Engineer: The target is the molybdopterin synthase catalytic subunit from Eumetazoa: MSSLEISSSCFNQETKLPLSLPLVEGSTFEPPGKDMNEVEEKSKDIIKFTSEKLSVDEVSQLVISPLCGAISLFVGTTRNNFEGKKVISLEYEAYLPMAENEIRKICSDMRQKWPVRHIAVFHRLGLVPVTEASVIIAVSSAHRAASLEAVSYAIDALKARVPIWKKEIYEESSSSWKRNKECFWATSD

The starting design is a 66-residue minibinder: QEFLRLLMAALKSKDPKIKKMAKYFQKLFDNFFGGDDDDEDDEIKEKQMEEFLQFFKRMLKKLKNQ

How does it sit?

Analyst: Every structure and outcome here is computed, not measured. The binder's second and third helices cover a largely hydrophobic patch. From the second, Tyr24 and Phe25 lie against target Trp165, while Leu28, Phe32 and Phe33 gather around target Met98. From the third, Gln48, Glu51, Phe52 and Phe55 meet target Tyr95, and Lys62 forms salt bridges with target Glu91 and Glu93. Each variant is compared with the baseline, the best design so far.

Engineer: Briefly: Asn31Lys and predicted binding?

Analyst: Impairs it. Asn31, on the second helix, only grazes target Glu102. Lysine makes a salt bridge there but also nears the positive target Lys105, and binder Glu51 loses its hydrogen bond to target Tyr95. Repulsion and losses elsewhere may outweigh the bridge.

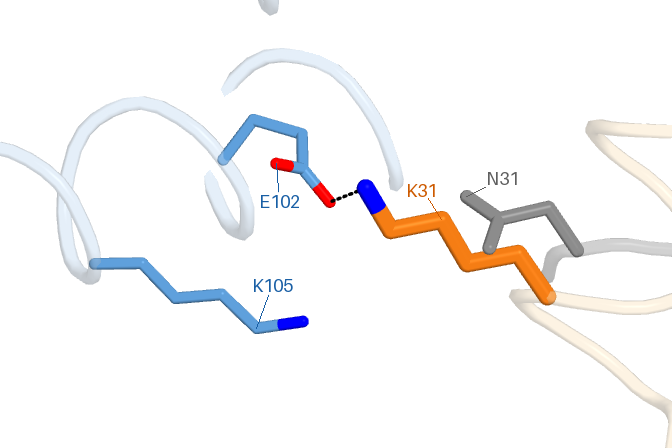
Asn31Lys near target Glu102 and Lys105, with the old side chain gray, the new one orange and target residues blue. Dashes in these pictures mark polar contacts in a single prediction; the text counts only contacts that most of the models share.

Engineer: Is Leu28Trp harmful or helpful to the modelled complex?

Analyst: Very harmful. Leu28 rests against target Met98 and Pro163, and with tryptophan no reliable placement emerges. The double ring is probably too bulky for that space.

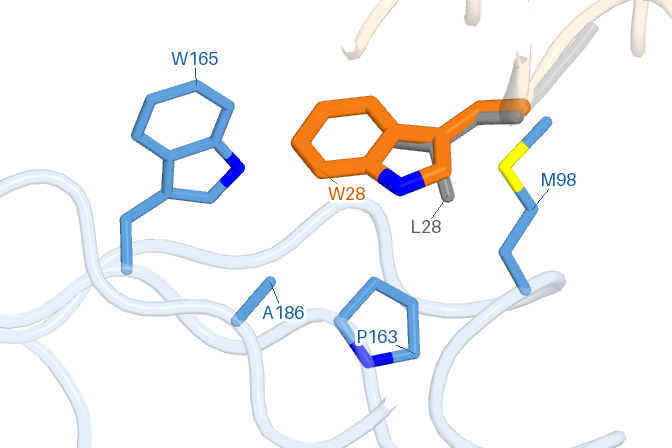
Leu28Trp laid onto the earlier pose, with target Met98, Pro163, Trp165 and Ala186.

Engineer: Good or bad for predicted binding: Met21Phe?

Analyst: Bad. Met21, on the second helix, leans on target Phe184, whereas phenylalanine finds no lasting partner. A rigid ring may not follow the surface as flexible methionine does.

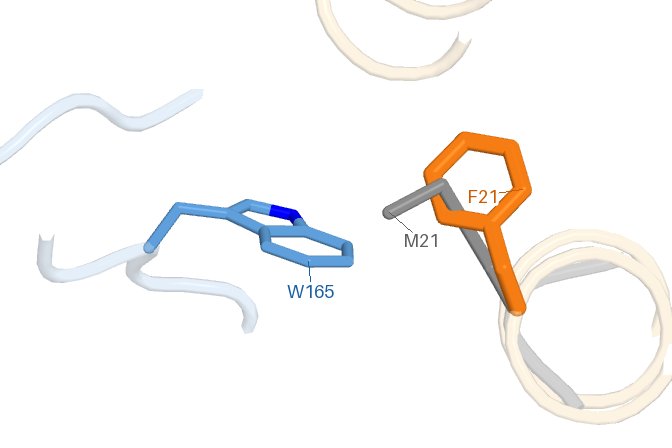
Met21Phe near target Trp165, with the old binder laid onto the new pose.

Engineer: Is the Phe32Tyr variant predicted to bind worse?

Analyst: Yes, far worse. Phe32 nestles against target Pro97, Met98 and Asn101, and with tyrosine the binder's position becomes uncertain. The added hydroxyl may lack room or a hydrogen-bond partner.

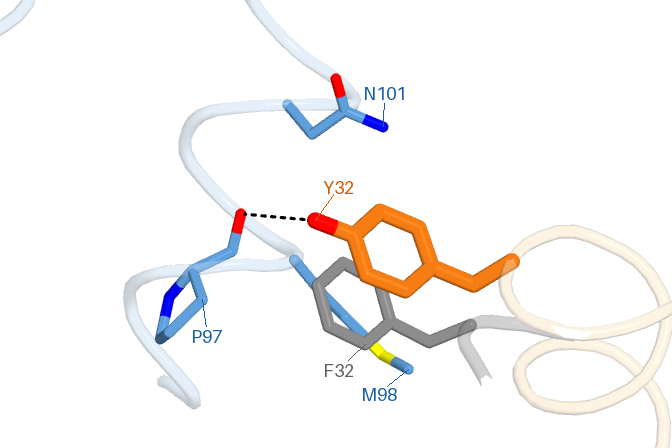
Phe32Tyr beside target Pro97, Met98 and Asn101.

Engineer: What does Tyr24Phe do to predicted binding?

Analyst: Impairs it. Tyr24 lies against target Trp165 and Ala186, and without its hydroxyl there is no dependable pose. That suggests a polar group is useful here.

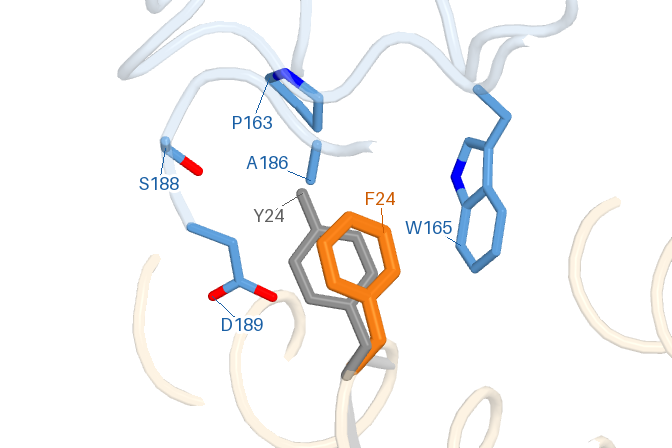
Tyr24Phe laid onto the earlier pose, with target Pro163, Trp165, Ala186, Ser188 and Asp189.

Engineer: Does Met59Phe harm or help the modelled complex?

Analyst: It harms it greatly. Met59 reaches from the third helix to target Trp165. Phenylalanine leaves the docking unresolved, perhaps because its stiff ring cannot settle against the tryptophan.

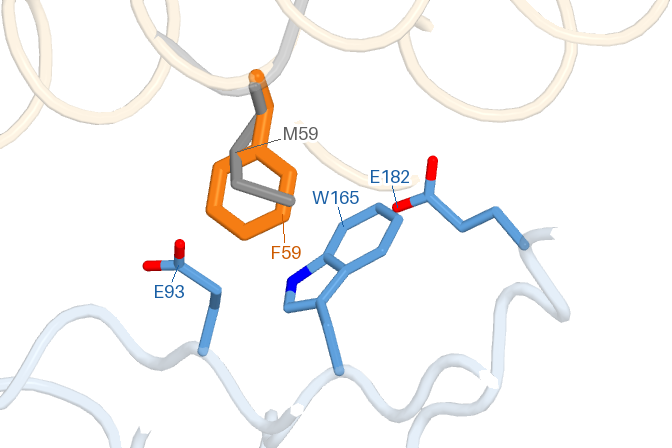
Met59Phe laid onto the earlier pose, with target Glu93, Trp165 and Glu182.

Engineer: Is Tyr24Gln good or bad for predicted binding?

Analyst: Good, so it becomes the baseline. Where tyrosine lay against target Trp165, glutamine hydrogen-bonds to it, and binder Phe55 gains contact with target Glu93. Together with the phenylalanine result, this suggests polarity matters more than a ring at position 24.

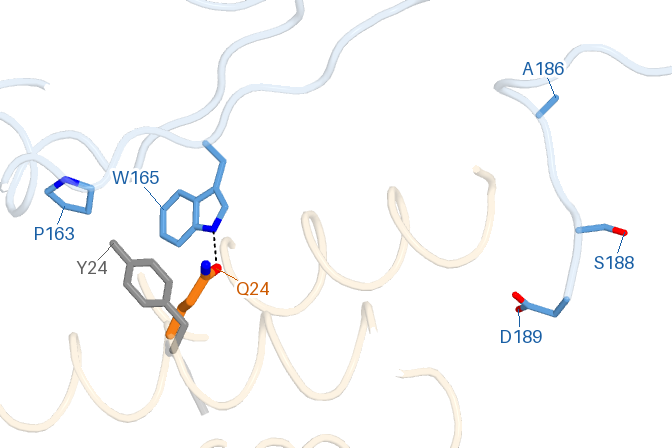
Tyr24Gln among target Pro163, Trp165, Ala186, Ser188 and Asp189.

Engineer: Should we expect Gln48Leu to bind worse?

Analyst: Yes, much worse. Gln48, on the third helix, has a hydrogen bond with target Tyr95 that involves the backbone. Leucine yields no trustworthy pose. Its nonpolar side chain may be a poor neighbor for exposed backbone groups.

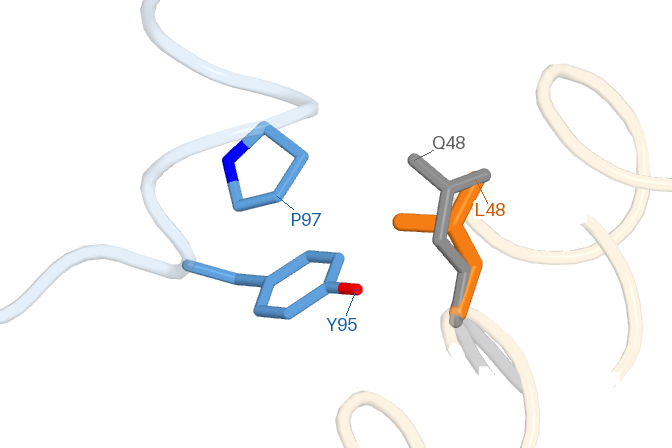
Gln48Leu laid onto the earlier pose, with target Tyr95 and Pro97.

Engineer: Briefly: Phe25Gly and expected binding?

Analyst: Impairs it. Phe25 presses against target Trp165, while glycine only skims target Trp185. The binder shifts, and its Gln24 and Leu28 lose their hold on Trp165. The missing ring is a likely cause, and glycine may also loosen the helix.

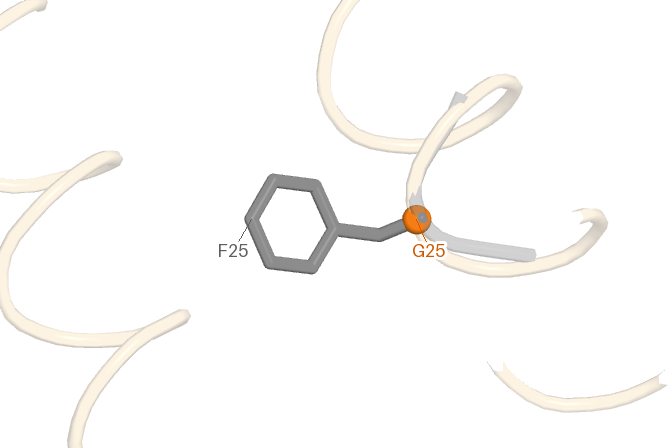
Phe25Gly, with the old binder laid onto the new pose and no target residue close enough to draw.

Engineer: With Gln24 in place, is Phe32Tyr harmful or helpful in the prediction?

Analyst: Very harmful again. The fit against target Pro97, Met98 and Asn101 gives way to an uncertain pose, reinforcing the idea that this spot rejects the hydroxyl.

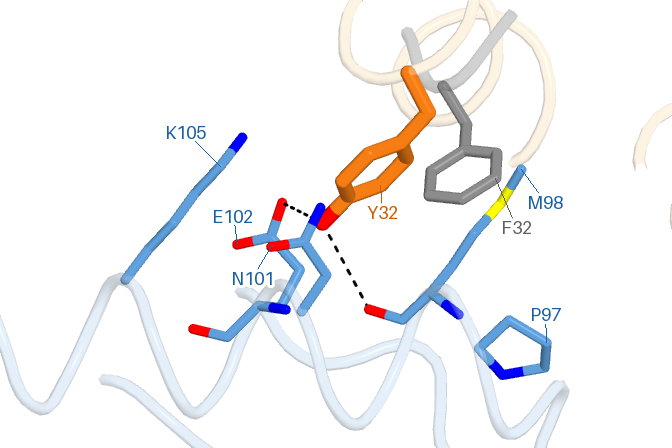
Phe32Tyr with target Pro97, Met98, Asn101, Glu102 and Lys105.

Engineer: Good or bad for modelled binding: Leu28Asn?

Analyst: Good, and it joins Gln24 in the baseline. Asparagine keeps leucine's contacts with target Met98 and Pro163 but lets go of Trp165. The pose shifts: binder Lys17 reaches target Phe184, Met21 meets Trp165, and Gln24 trades its hydrogen bond for packing against Trp165. Given tryptophan's result, a compact side chain may let the helix seat better.

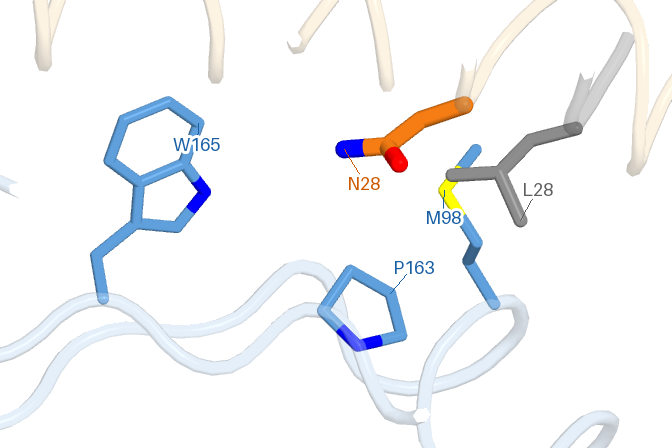
Leu28Asn beside target Met98, Pro163 and Trp165.

Engineer: Is Phe33Leu expected to bind worse?

Analyst: Yes, far worse. Phe33 by now only brushes target Met98, and leucine makes no consistent contact. Binder Lys17 loses target Phe184, while Met59 and Lys62 lose target Trp185. These distant losses suggest the ring supports the binder's own helix arrangement.

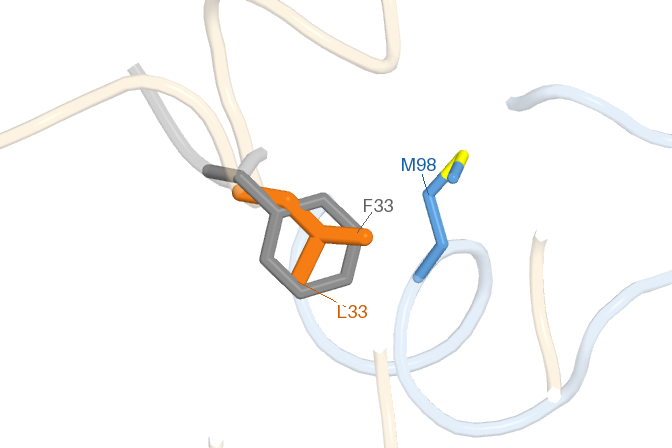
Phe33Leu near target Met98.

Engineer: What about Phe29Tyr and predicted binding?

Analyst: Essentially no effect, so the baseline stays. Phe29, on the second helix, has just a glancing contact with target Met98, and tyrosine has none that persists. The hydroxyl seems tolerated away from the main interface.

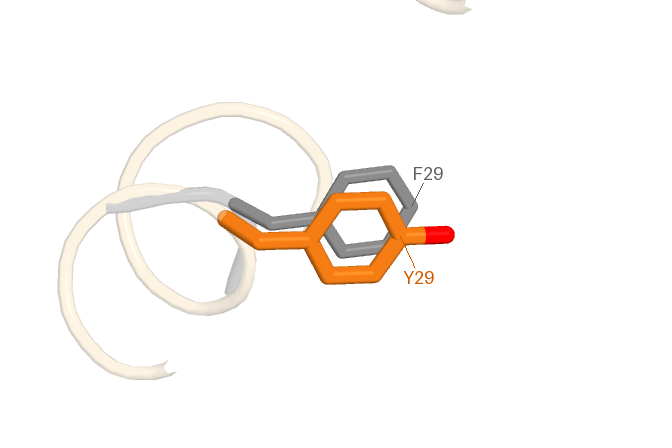
Phe29Tyr, with no target residue close enough to draw.

Engineer: Is Phe52Met harmful or helpful to the predicted complex?

Analyst: Very harmful. Methionine touches target Tyr95 and Met98 just as phenylalanine does, but the binder moves. Its Asn28 gains a hydrogen bond to the backbone of target Arg161 and its Phe25 reaches Met98, yet contacts with target Phe184 and Trp185 are lost. A flat ring may be needed to brace the third helix.

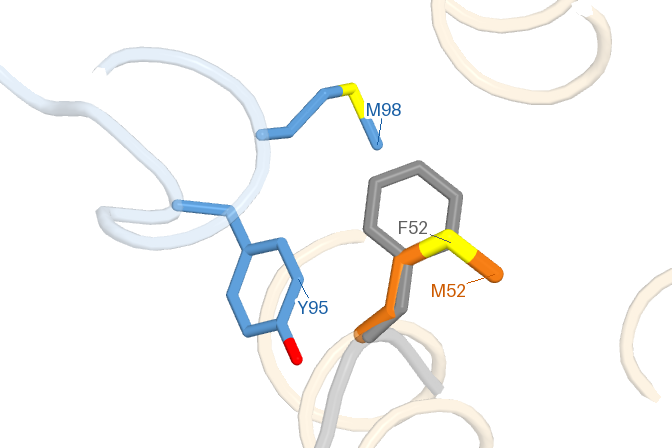
Phe52Met against target Tyr95 and Met98.

Engineer: Good or bad for predicted binding: Phe52Tyr?

Analyst: Good, and it is carried forward with Gln24 and Asn28. Tyrosine preserves the ring and the same partners, target Tyr95 and Met98. The contacts do not explain the gain.

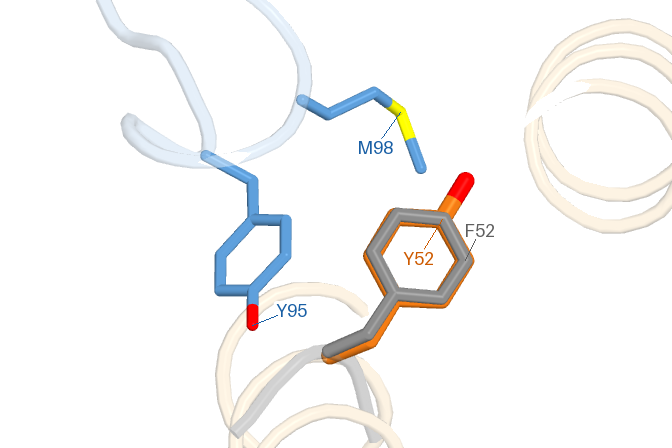
Phe52Tyr against target Tyr95 and Met98.

Engineer: Is the Phe25Ser variant predicted to bind worse?

Analyst: Yes, worse. Serine scarcely reaches target Trp165, where phenylalanine rests firmly. As with glycine, a small residue apparently cannot supply enough hydrophobic surface.

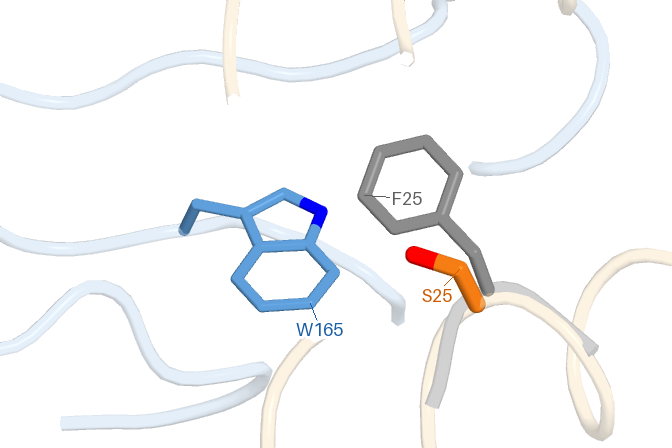
Phe25Ser near target Trp165.

Engineer: Briefly: Asn31Lys on this baseline, and predicted binding?

Analyst: No real effect, and it is not kept. Asn31 now hydrogen-bonds to target Glu102, and lysine substitutes a salt bridge and some packing, seemingly an even trade. The earlier close approach to target Lys105 is not evident, which may explain the milder result.

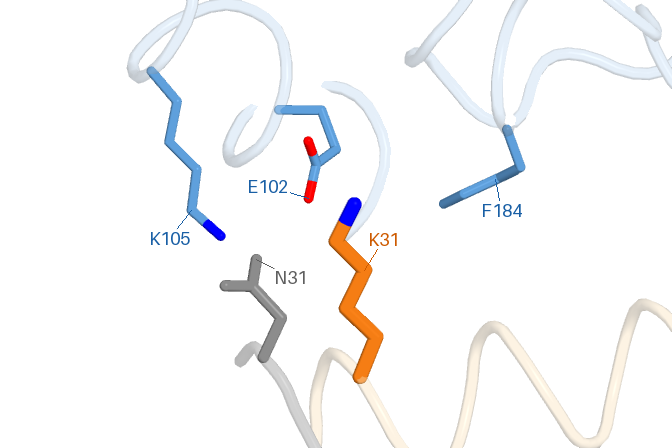
Asn31Lys with target Glu102, Lys105 and Phe184.

Engineer: Which design comes out best overall?

Analyst: Tyr24Gln/Leu28Asn/Phe52Tyr, which is predicted to bind far better than the start and has a confidently modelled interface. Its sequence is: QEFLRLLMAALKSKDPKIKKMAKQFQKNFDNFFGGDDDDEDDEIKEKQMEEYLQFFKRMLKKLKNQ

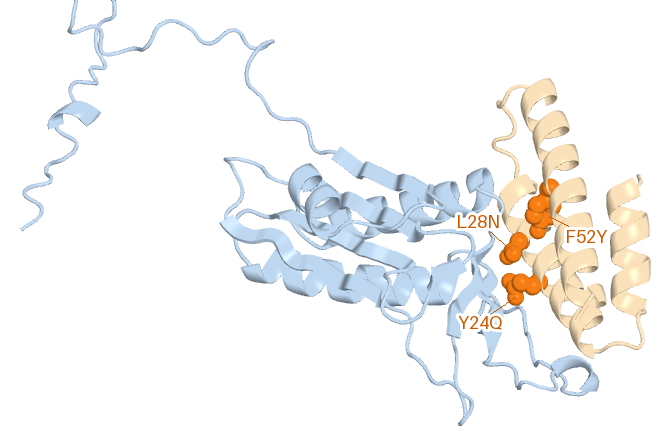
The final complex, with the target pale blue, the binder pale orange and side chains that differ from the start as orange spheres.

Engineer: So what does this target want from a binder?

Analyst: The predictions favor hydrophobic cover for target Tyr95, Met98 and Trp165. On the binder, that means phenylalanine at 32 against target Pro97 and Met98, a ring at 52, preferably tyrosine, phenylalanine at 25, and flexible methionines at 21 and 59 against target Trp165 and Trp185. Phe33 is worth keeping despite its scant direct contact.

They also favor polar amides: glutamine at 24, compact asparagine at 28, and Gln48 beside target Tyr95. Binder Phe55 and Glu51 also engage Tyr95, Arg58 pairs with target Glu93, and Lys62 with target Glu91 and Glu93, though no replacement tests these positions.

They disfavor phenylalanine at 21, 24 or 59, tryptophan at 28, a hydroxyl on the ring at 32, small residues at 25, leucine at 33 or 48, and methionine at 52. Lysine at 31 offers no predicted gain, even with a salt bridge.